# Substitutions in a helical minibinder against ClpS

The target is the ATP-dependent Clp protease adapter protein ClpS, from Planctomycetota: MASKSNAAVAEPEVATAAEPRQKRRQKPKRQPRYHVILWNDDDHTYSYVIQMMQKLFGHPQEKGFQIAEQVDKQGRAVCLTTTFEHAELKRDQIHAFGPDPGIPRCKGSMSATIEPETDVEN

The starting design is a 77-residue minibinder: SLEDIKVLVKQHKKDVALLKSIYENYLKKLEEAVENGDPIEEIEEILKMVIQLAGAFPSIFRQFQRFVKREIKEMKQ

This is the structural model for those sequences.
């Protein structure tokens, strides 16, 4: 009869079982997350990346600059961390964004990939 | 071609103007935060962005150099 209880453990003073404060607000369950990765190439400008980040992800210009610089200096950057299906859409949108009109030899879009988030580890 | 180099120069001016505009906006934000006596943590965050934006100018110049050098090399072939 008393097997269904979240607060029935009030005796003797077992304070920790009565109200787990950490769960009072129903913390969101951890969901599988995926990174959309933008890869560097030699055919796209900072302006192109900033515009693409704004149009596809709603990122403000300063975040677009941070991403562009990271791609340029480190070869890749995370554009967004989201659900798998949303990440697929964003990858496909990057692949469809088109050539940089400011670079005459540019032939097409930048490359993007998806990878599982592993940042739960320190 | 020389026409391609003209396009690259025009694009470079756009890249520089864009970064300069963003940088100046953050300098203004820093000034206002100091004048308003905003929390030190907020001022520190704005300053970090100012420093990062200032450091991006060389990257844009280096990218332009790569594009133009590639074009000059193609013209010599």

The site on ClpS has a helical part and a loop part. The helices present Tyr46, Ile50 and Phe65 among polar groups that include Ser47, Gln66 and the acidic Glu62, Glu69 and Asp72. The loops supply Asp42 through Thr45, along with a nonpolar patch at Ile103 and Pro104 beside Arg105. The binder meets this surface with two helices.

All structures and binding effects described here are computed, and none has been measured. Each mutant is made from the best design so far and compared with it.

## Leu18 to Asn

Changing Leu18 to Asn in the binder's first helix is predicted to weaken binding. Leucine rests against target Ser47 and Ile50, whereas asparagine gives up both and hydrogen bonds to target Gln61. The new bond apparently does not repay the lost packing, so leucine stays.

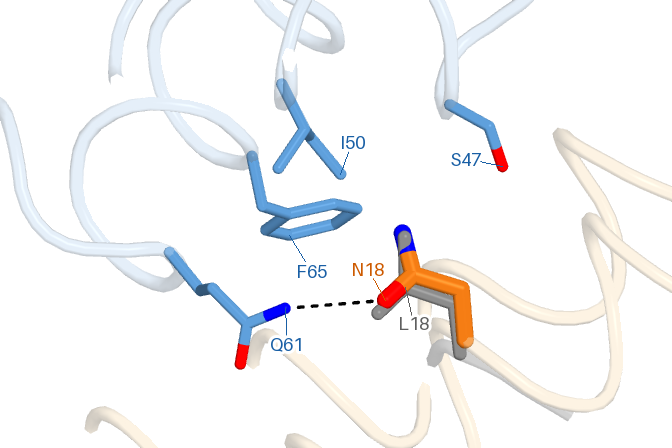
Leu18 to Asn, with the old side chain in gray, the new one in orange, and target Ser47, Ile50, Gln61 and Phe65 in blue. Only one of the repeated predictions is pictured each time, with dashes for its possible hydrogen bonds; the description keeps to bonds found in a majority of the models.

## Leu8 to Gln

The Leu8 to Gln mutant scores below the starting design. Early in the first helix, leucine lies against target Ile103 and Pro104, and glutamine keeps only the proline contact. A polar amide is probably a poor partner for this nonpolar stretch of loop.

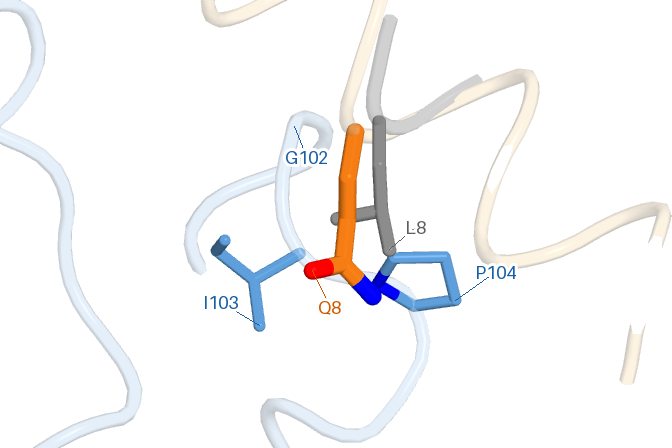
Leu8 to Gln beside target Gly102, Ile103 and Pro104.

## Ser59 to Gly

In the second helix, Ser59 to Gly is expected to reduce affinity. Serine only grazes target Tyr46, Glu69, Asp72 and Lys73, and glycine reaches even less. Binder Arg66 also loses its salt bridge to target Asp72. That loss or a more flexible helix may explain the result.

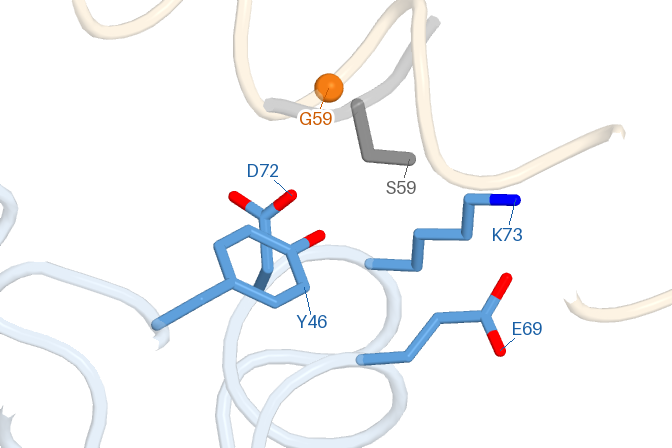
Ser59 to Gly with target Tyr46, Glu69, Asp72 and Lys73.

## Gln52 to Asn

Shortening Gln52 to Asn gives a mutant that is predicted to bind worse. From the second helix, glutamine hydrogen bonds to target Gln66 and Glu69. Asparagine loses those bonds and merely brushes target Phe65. The amide group is the same, so the likely problem is reach.

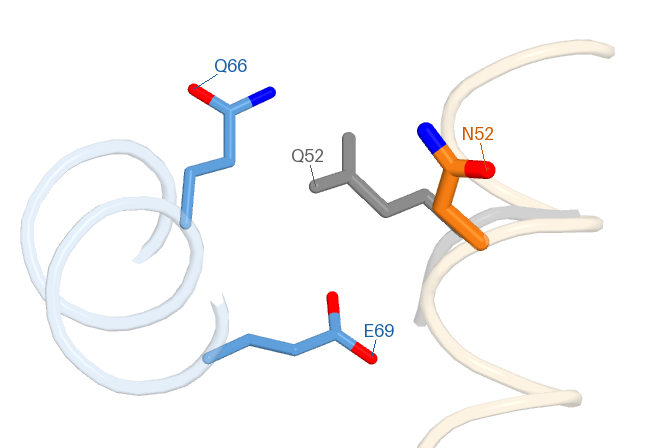
Gln52 to Asn with target Gln66 and Glu69.

## Leu8 to Glu

Leu8 to Glu scores far below the starting design. Like glutamine, glutamate keeps target Pro104 but loses Ile103, and binder Glu71 and Glu74 lose their contacts with target Arg105. A charge is harder to strip of water than an amide, which may be why this substitution costs more against the nonpolar patch.

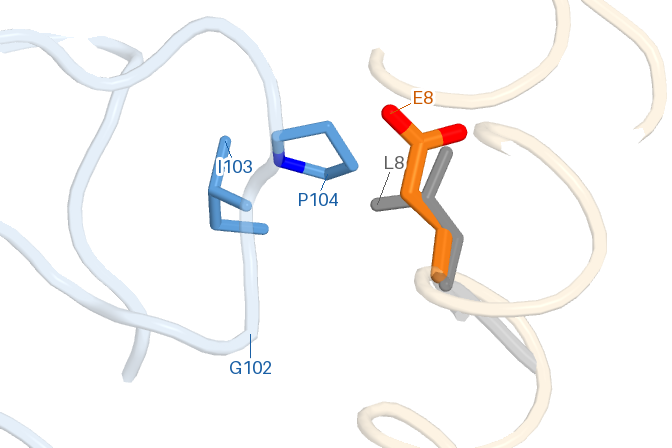
Leu8 to Glu beside target Gly102, Ile103 and Pro104.

## Asp15 to Ala

Trimming Asp15 to Ala is expected to reduce affinity sharply. This first-helix aspartate hydrogen bonds to the side chain and backbone of target Ser47. Alanine's methyl group can do neither, and binder Leu18 also loses contact with that serine. Position 15 appears to be a polar anchor.

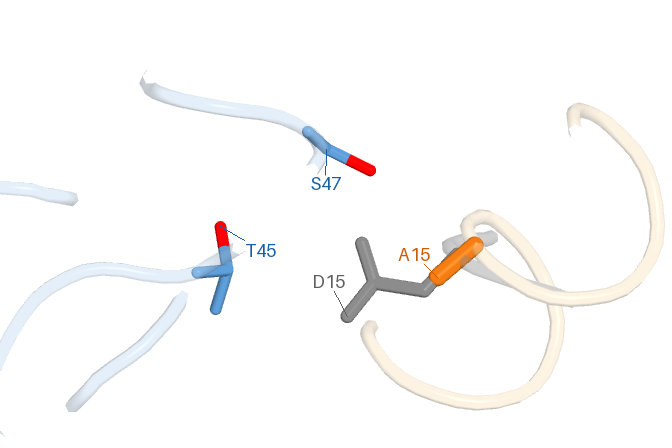
Asp15 to Ala with target Thr45 and Ser47.

## Lys48 to Asp

The Lys48 to Asp mutant is predicted to bind better and becomes the best design so far. Neither residue makes lasting contact with ClpS from this second-helix position, although binder Arg70 now leans on target Arg105. The contacts offer no clear explanation for the gain. Asp48 is carried forward.

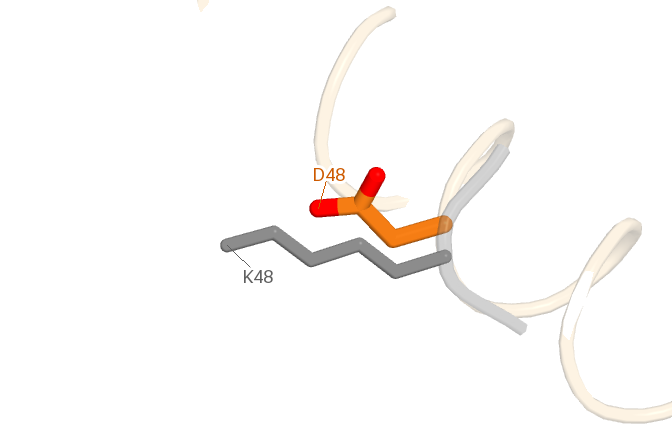
Lys48 to Asp, with no target residue close enough to be drawn.

## Ser59 to Asp

Ser59 to Asp scores below the best design so far. In this background, serine hydrogen bonds to target Glu69. Aspartate forms a salt bridge with target Lys73, but it also brings a negative charge close to Glu69. The repulsion and the lost bond plausibly outweigh the new pairing.

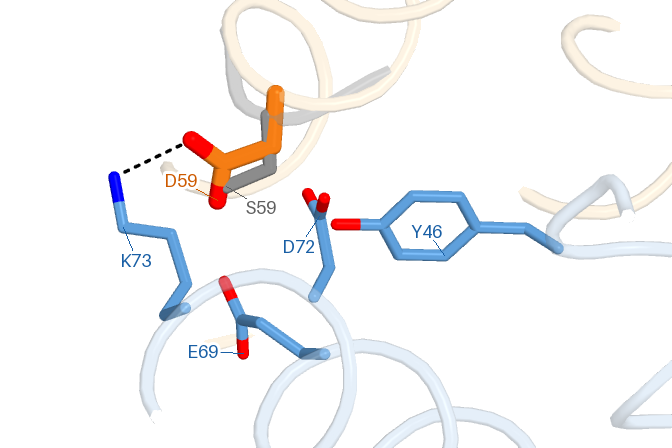
Ser59 to Asp with target Tyr46, Glu69, Asp72 and Lys73.

## Tyr26 to Asn

Changing Tyr26 to Asn in the first helix is expected to enhance affinity, and the substitution is kept. Both side chains lie against target Glu62 and hydrogen bond to it. With asparagine, binder Lys29 adds a salt bridge to that glutamate, while binder Asp15 and Gln52 gain contacts with target Thr45 and Phe65, respectively. These gains may outweigh the hydrogen bonds lost by binder Ser59 and Arg70.

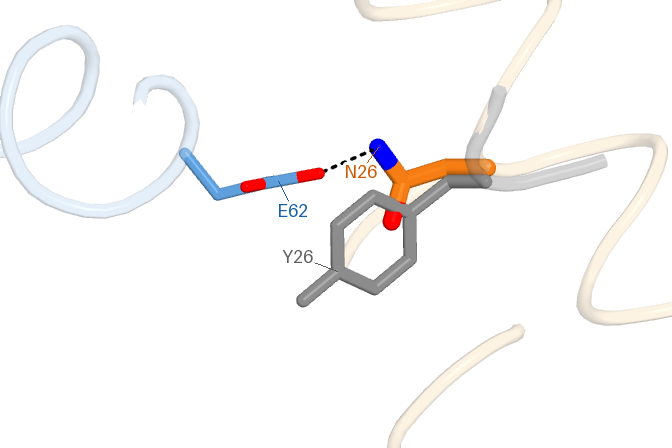
Tyr26 to Asn next to target Glu62.

## Pro58 to Gly

The Pro58 to Gly mutant scores about level with the best design so far, so proline stays. Neither residue holds a contact with ClpS from this spot in the second helix. Contacts elsewhere come and go, with no evident net effect.

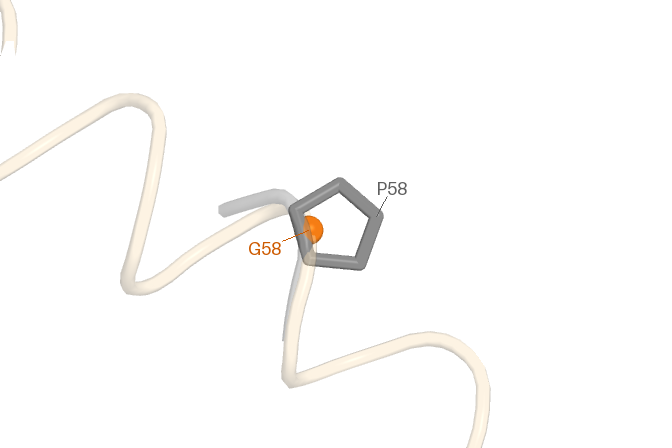
Pro58 to Gly, with no target residue near enough to show.

## Glu71 to Leu

Glu71 to Leu leaves predicted binding about the same and is not kept. Late in the second helix, glutamate forms a salt bridge with target Arg105, while leucine finds no stable partner. The bridge may be worth little, or its loss may be offset as binder Arg70 regains a hydrogen bond to the backbone of target Asp42.

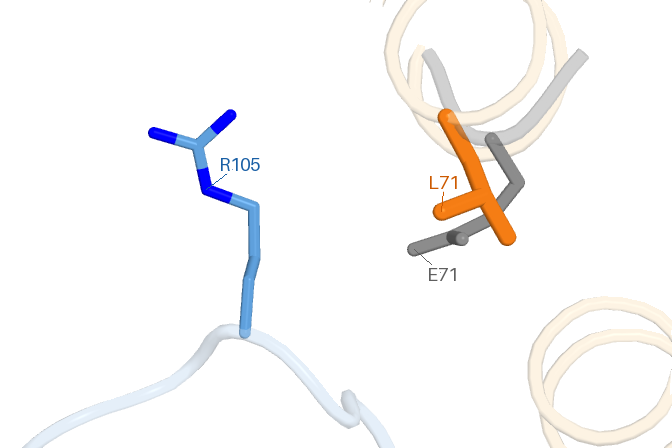
Glu71 to Leu with target Arg105.

## Val7 to Leu

Enlarging Val7 to Leu has little effect on expected affinity, and valine remains. Both residues sit against target Gly102 and Pro104 from near the start of the first helix. The extra carbon reaches nothing new, which suggests that valine is already large enough.

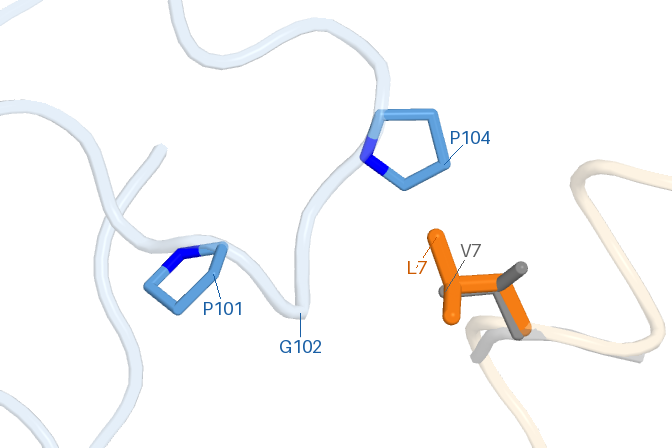
Val7 to Leu beside target Pro101, Gly102 and Pro104.

## Asp15 to Gln

The Asp15 to Gln mutant is predicted to bind about as well as the best design so far, which keeps aspartate. Here aspartate touches target Thr45 and hydrogen bonds to Ser47. Glutamine retains the Thr45 contact and bonds to the backbone of target Tyr46 and Ser47, while binder Gln11 gains a bond to Thr45. Set beside alanine, this suggests that hydrogen bonding matters more than charge.

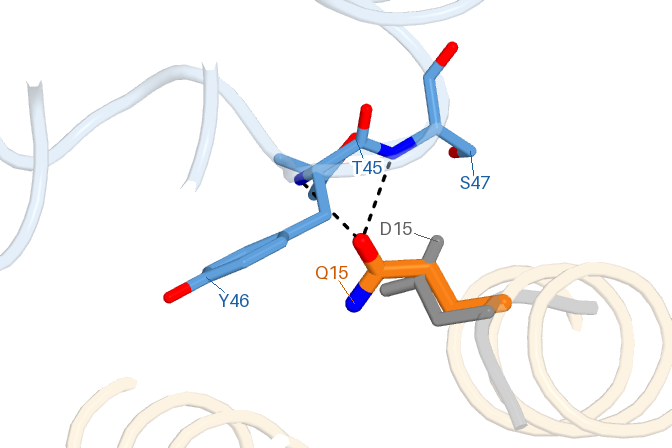
Asp15 to Gln with target Thr45, Tyr46 and Ser47.

## Asp15 to His

Asp15 to His is expected to reduce affinity. Histidine lies against target Thr45, Tyr46 and Ser47, and it bonds to the serine's backbone instead of its side chain. Glutamine also relies on backbone bonds, so the contacts alone do not explain the drop. The rigid ring may simply fit less comfortably.

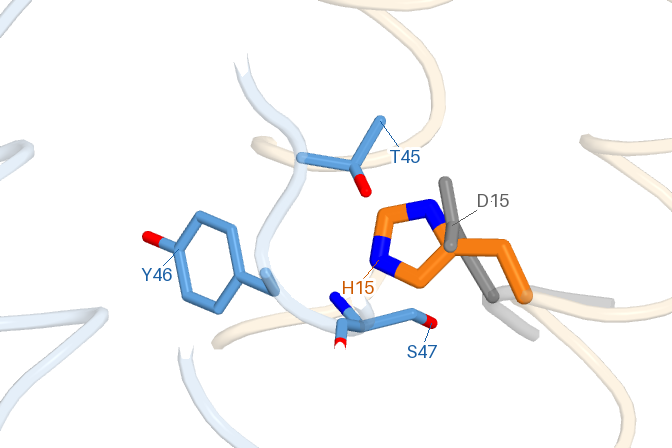
Asp15 to His with target Thr45, Tyr46 and Ser47.

## Asn26 to Phe

Asn26 to Phe scores on a par with the best design so far and is not adopted. Phenylalanine still touches target Glu62 but cannot hydrogen bond to it, and binder Lys29 loses its salt bridge. New hydrogen bonds elsewhere, including those from binder Ser59 to target Glu69 and Lys73, may compensate. Since this ring is tolerated, size alone is unlikely to explain asparagine's advantage over tyrosine.

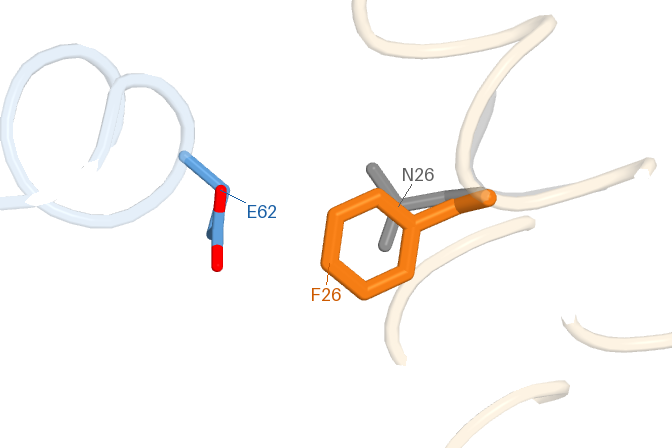
Asn26 to Phe next to target Glu62.

## Ala56 to Gly

The Ala56 to Gly mutant scores above the best design so far and takes its place. Alanine in the second helix rests on target Phe65, whereas glycine only skims Phe65 and Glu69. Binder Met49 and Gln52 lose some packing too. In exchange, binder Asp15 regains its bond to the backbone of target Ser47, and binder Phe67 and Arg70 re-engage target Asp42. Removing the methyl group may let the helices settle differently.

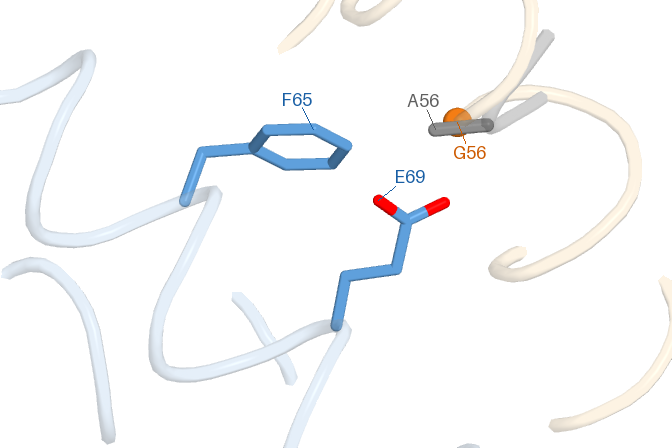
Ala56 to Gly with target Phe65 and Glu69.

## Lys14 to Asn

Expected affinity is essentially unchanged by Lys14 to Asn, so lysine stays. Either residue makes only glancing contact with target Ser47. Unlike its neighbor Asp15, this first-helix position seems to contribute little.

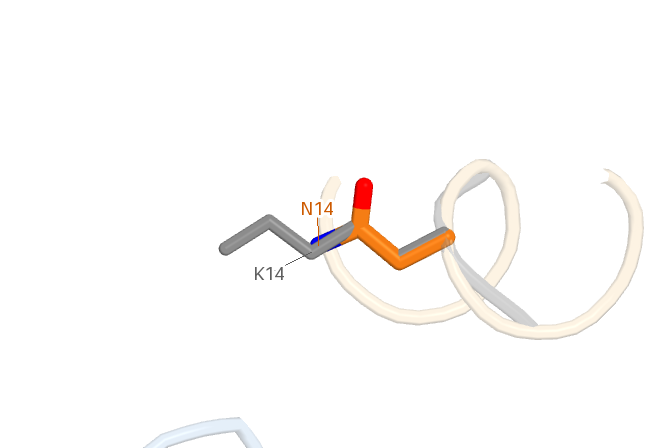
Lys14 to Asn, with no target residue within drawing range.

## Pro58 to Gly alongside Gly56

With glycine now at position 56, Pro58 to Gly scores about the same as the best design so far. Position 58 still has no lasting contact with ClpS, and a new contact between binder Ser59 and target Glu69 brings no clear benefit. Proline is retained.

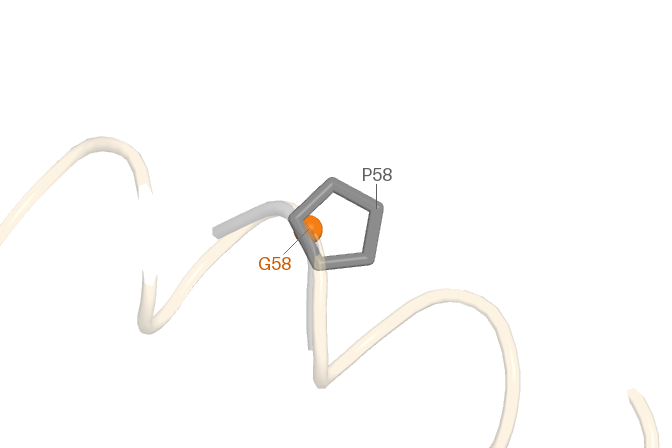
Pro58 to Gly, with no target residue close enough to appear.

## Arg70 to Glu

The charge reversal Arg70 to Glu is predicted to leave binding much as it was, and it is not kept. From the second helix, arginine bonds to the backbone of target Asp42 and pairs with Asp43, but it sits near the positive Arg105. Glutamate trades all this for a salt bridge to Arg105, while binder Arg66 loses its bridge to target Asp72. Either charge can apparently find a partner here.

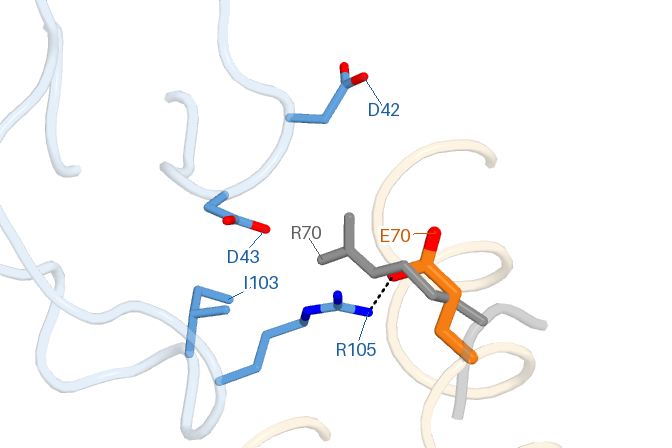
Arg70 to Glu among target Asp42, Asp43, Ile103 and Arg105.

## The final design

The best design overall carries Tyr26 to Asn, Lys48 to Asp and Ala56 to Gly. It is predicted to bind far better than the start, and its interface is modelled with confidence.

Its sequence is: SLEDIKVLVKQHKKDVALLKSIYENNLKKLEEAVENGDPIEEIEEILDMVIQLAGGFPSIFRQFQRFVKREIKEMKQ

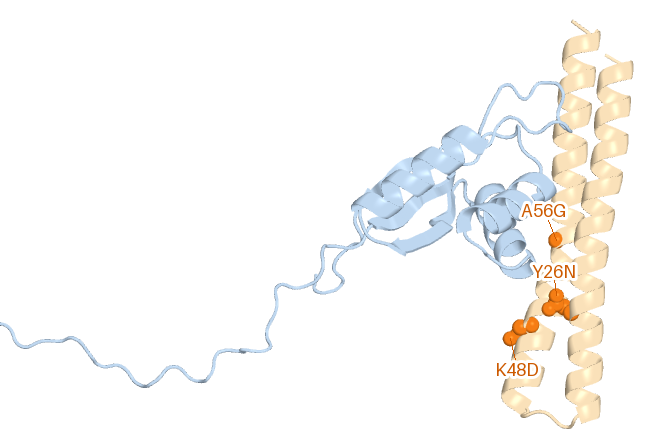
The final complex, with ClpS in pale blue, the binder in pale orange, and the side chains that differ from the start as orange spheres.

## What ClpS wants from a binder

The predictions favor nonpolar side chains at binder positions 8 and 18, where leucines meet target Ile103 and Pro104 in the loop and Ile50 in a helix. They also favor well-placed hydrogen bonds: aspartate or glutamine at 15 for target Ser47, and the full reach of glutamine at 52 for target Gln66 and Glu69. Binder Leu19, Leu53 and Ile60 cover target Phe65 and Tyr46, though no mutant tests them.

Around these anchors, the models prefer glycine to alanine at 56, serine at 59 and, for unclear reasons, aspartate to lysine at 48. Facing target Glu62, asparagine at 26 does better than tyrosine, and phenylalanine roughly matches asparagine. Positions 7, 14, 58, 70 and 71 tolerate the substitutions tried.

The largest predicted penalties come from a negative charge at 8 and from removing the hydrogen-bonding group at 15. The predictions also argue against amides at 8 or 18, histidine at 15, a shorter side chain at 52, and glycine or aspartate at 59.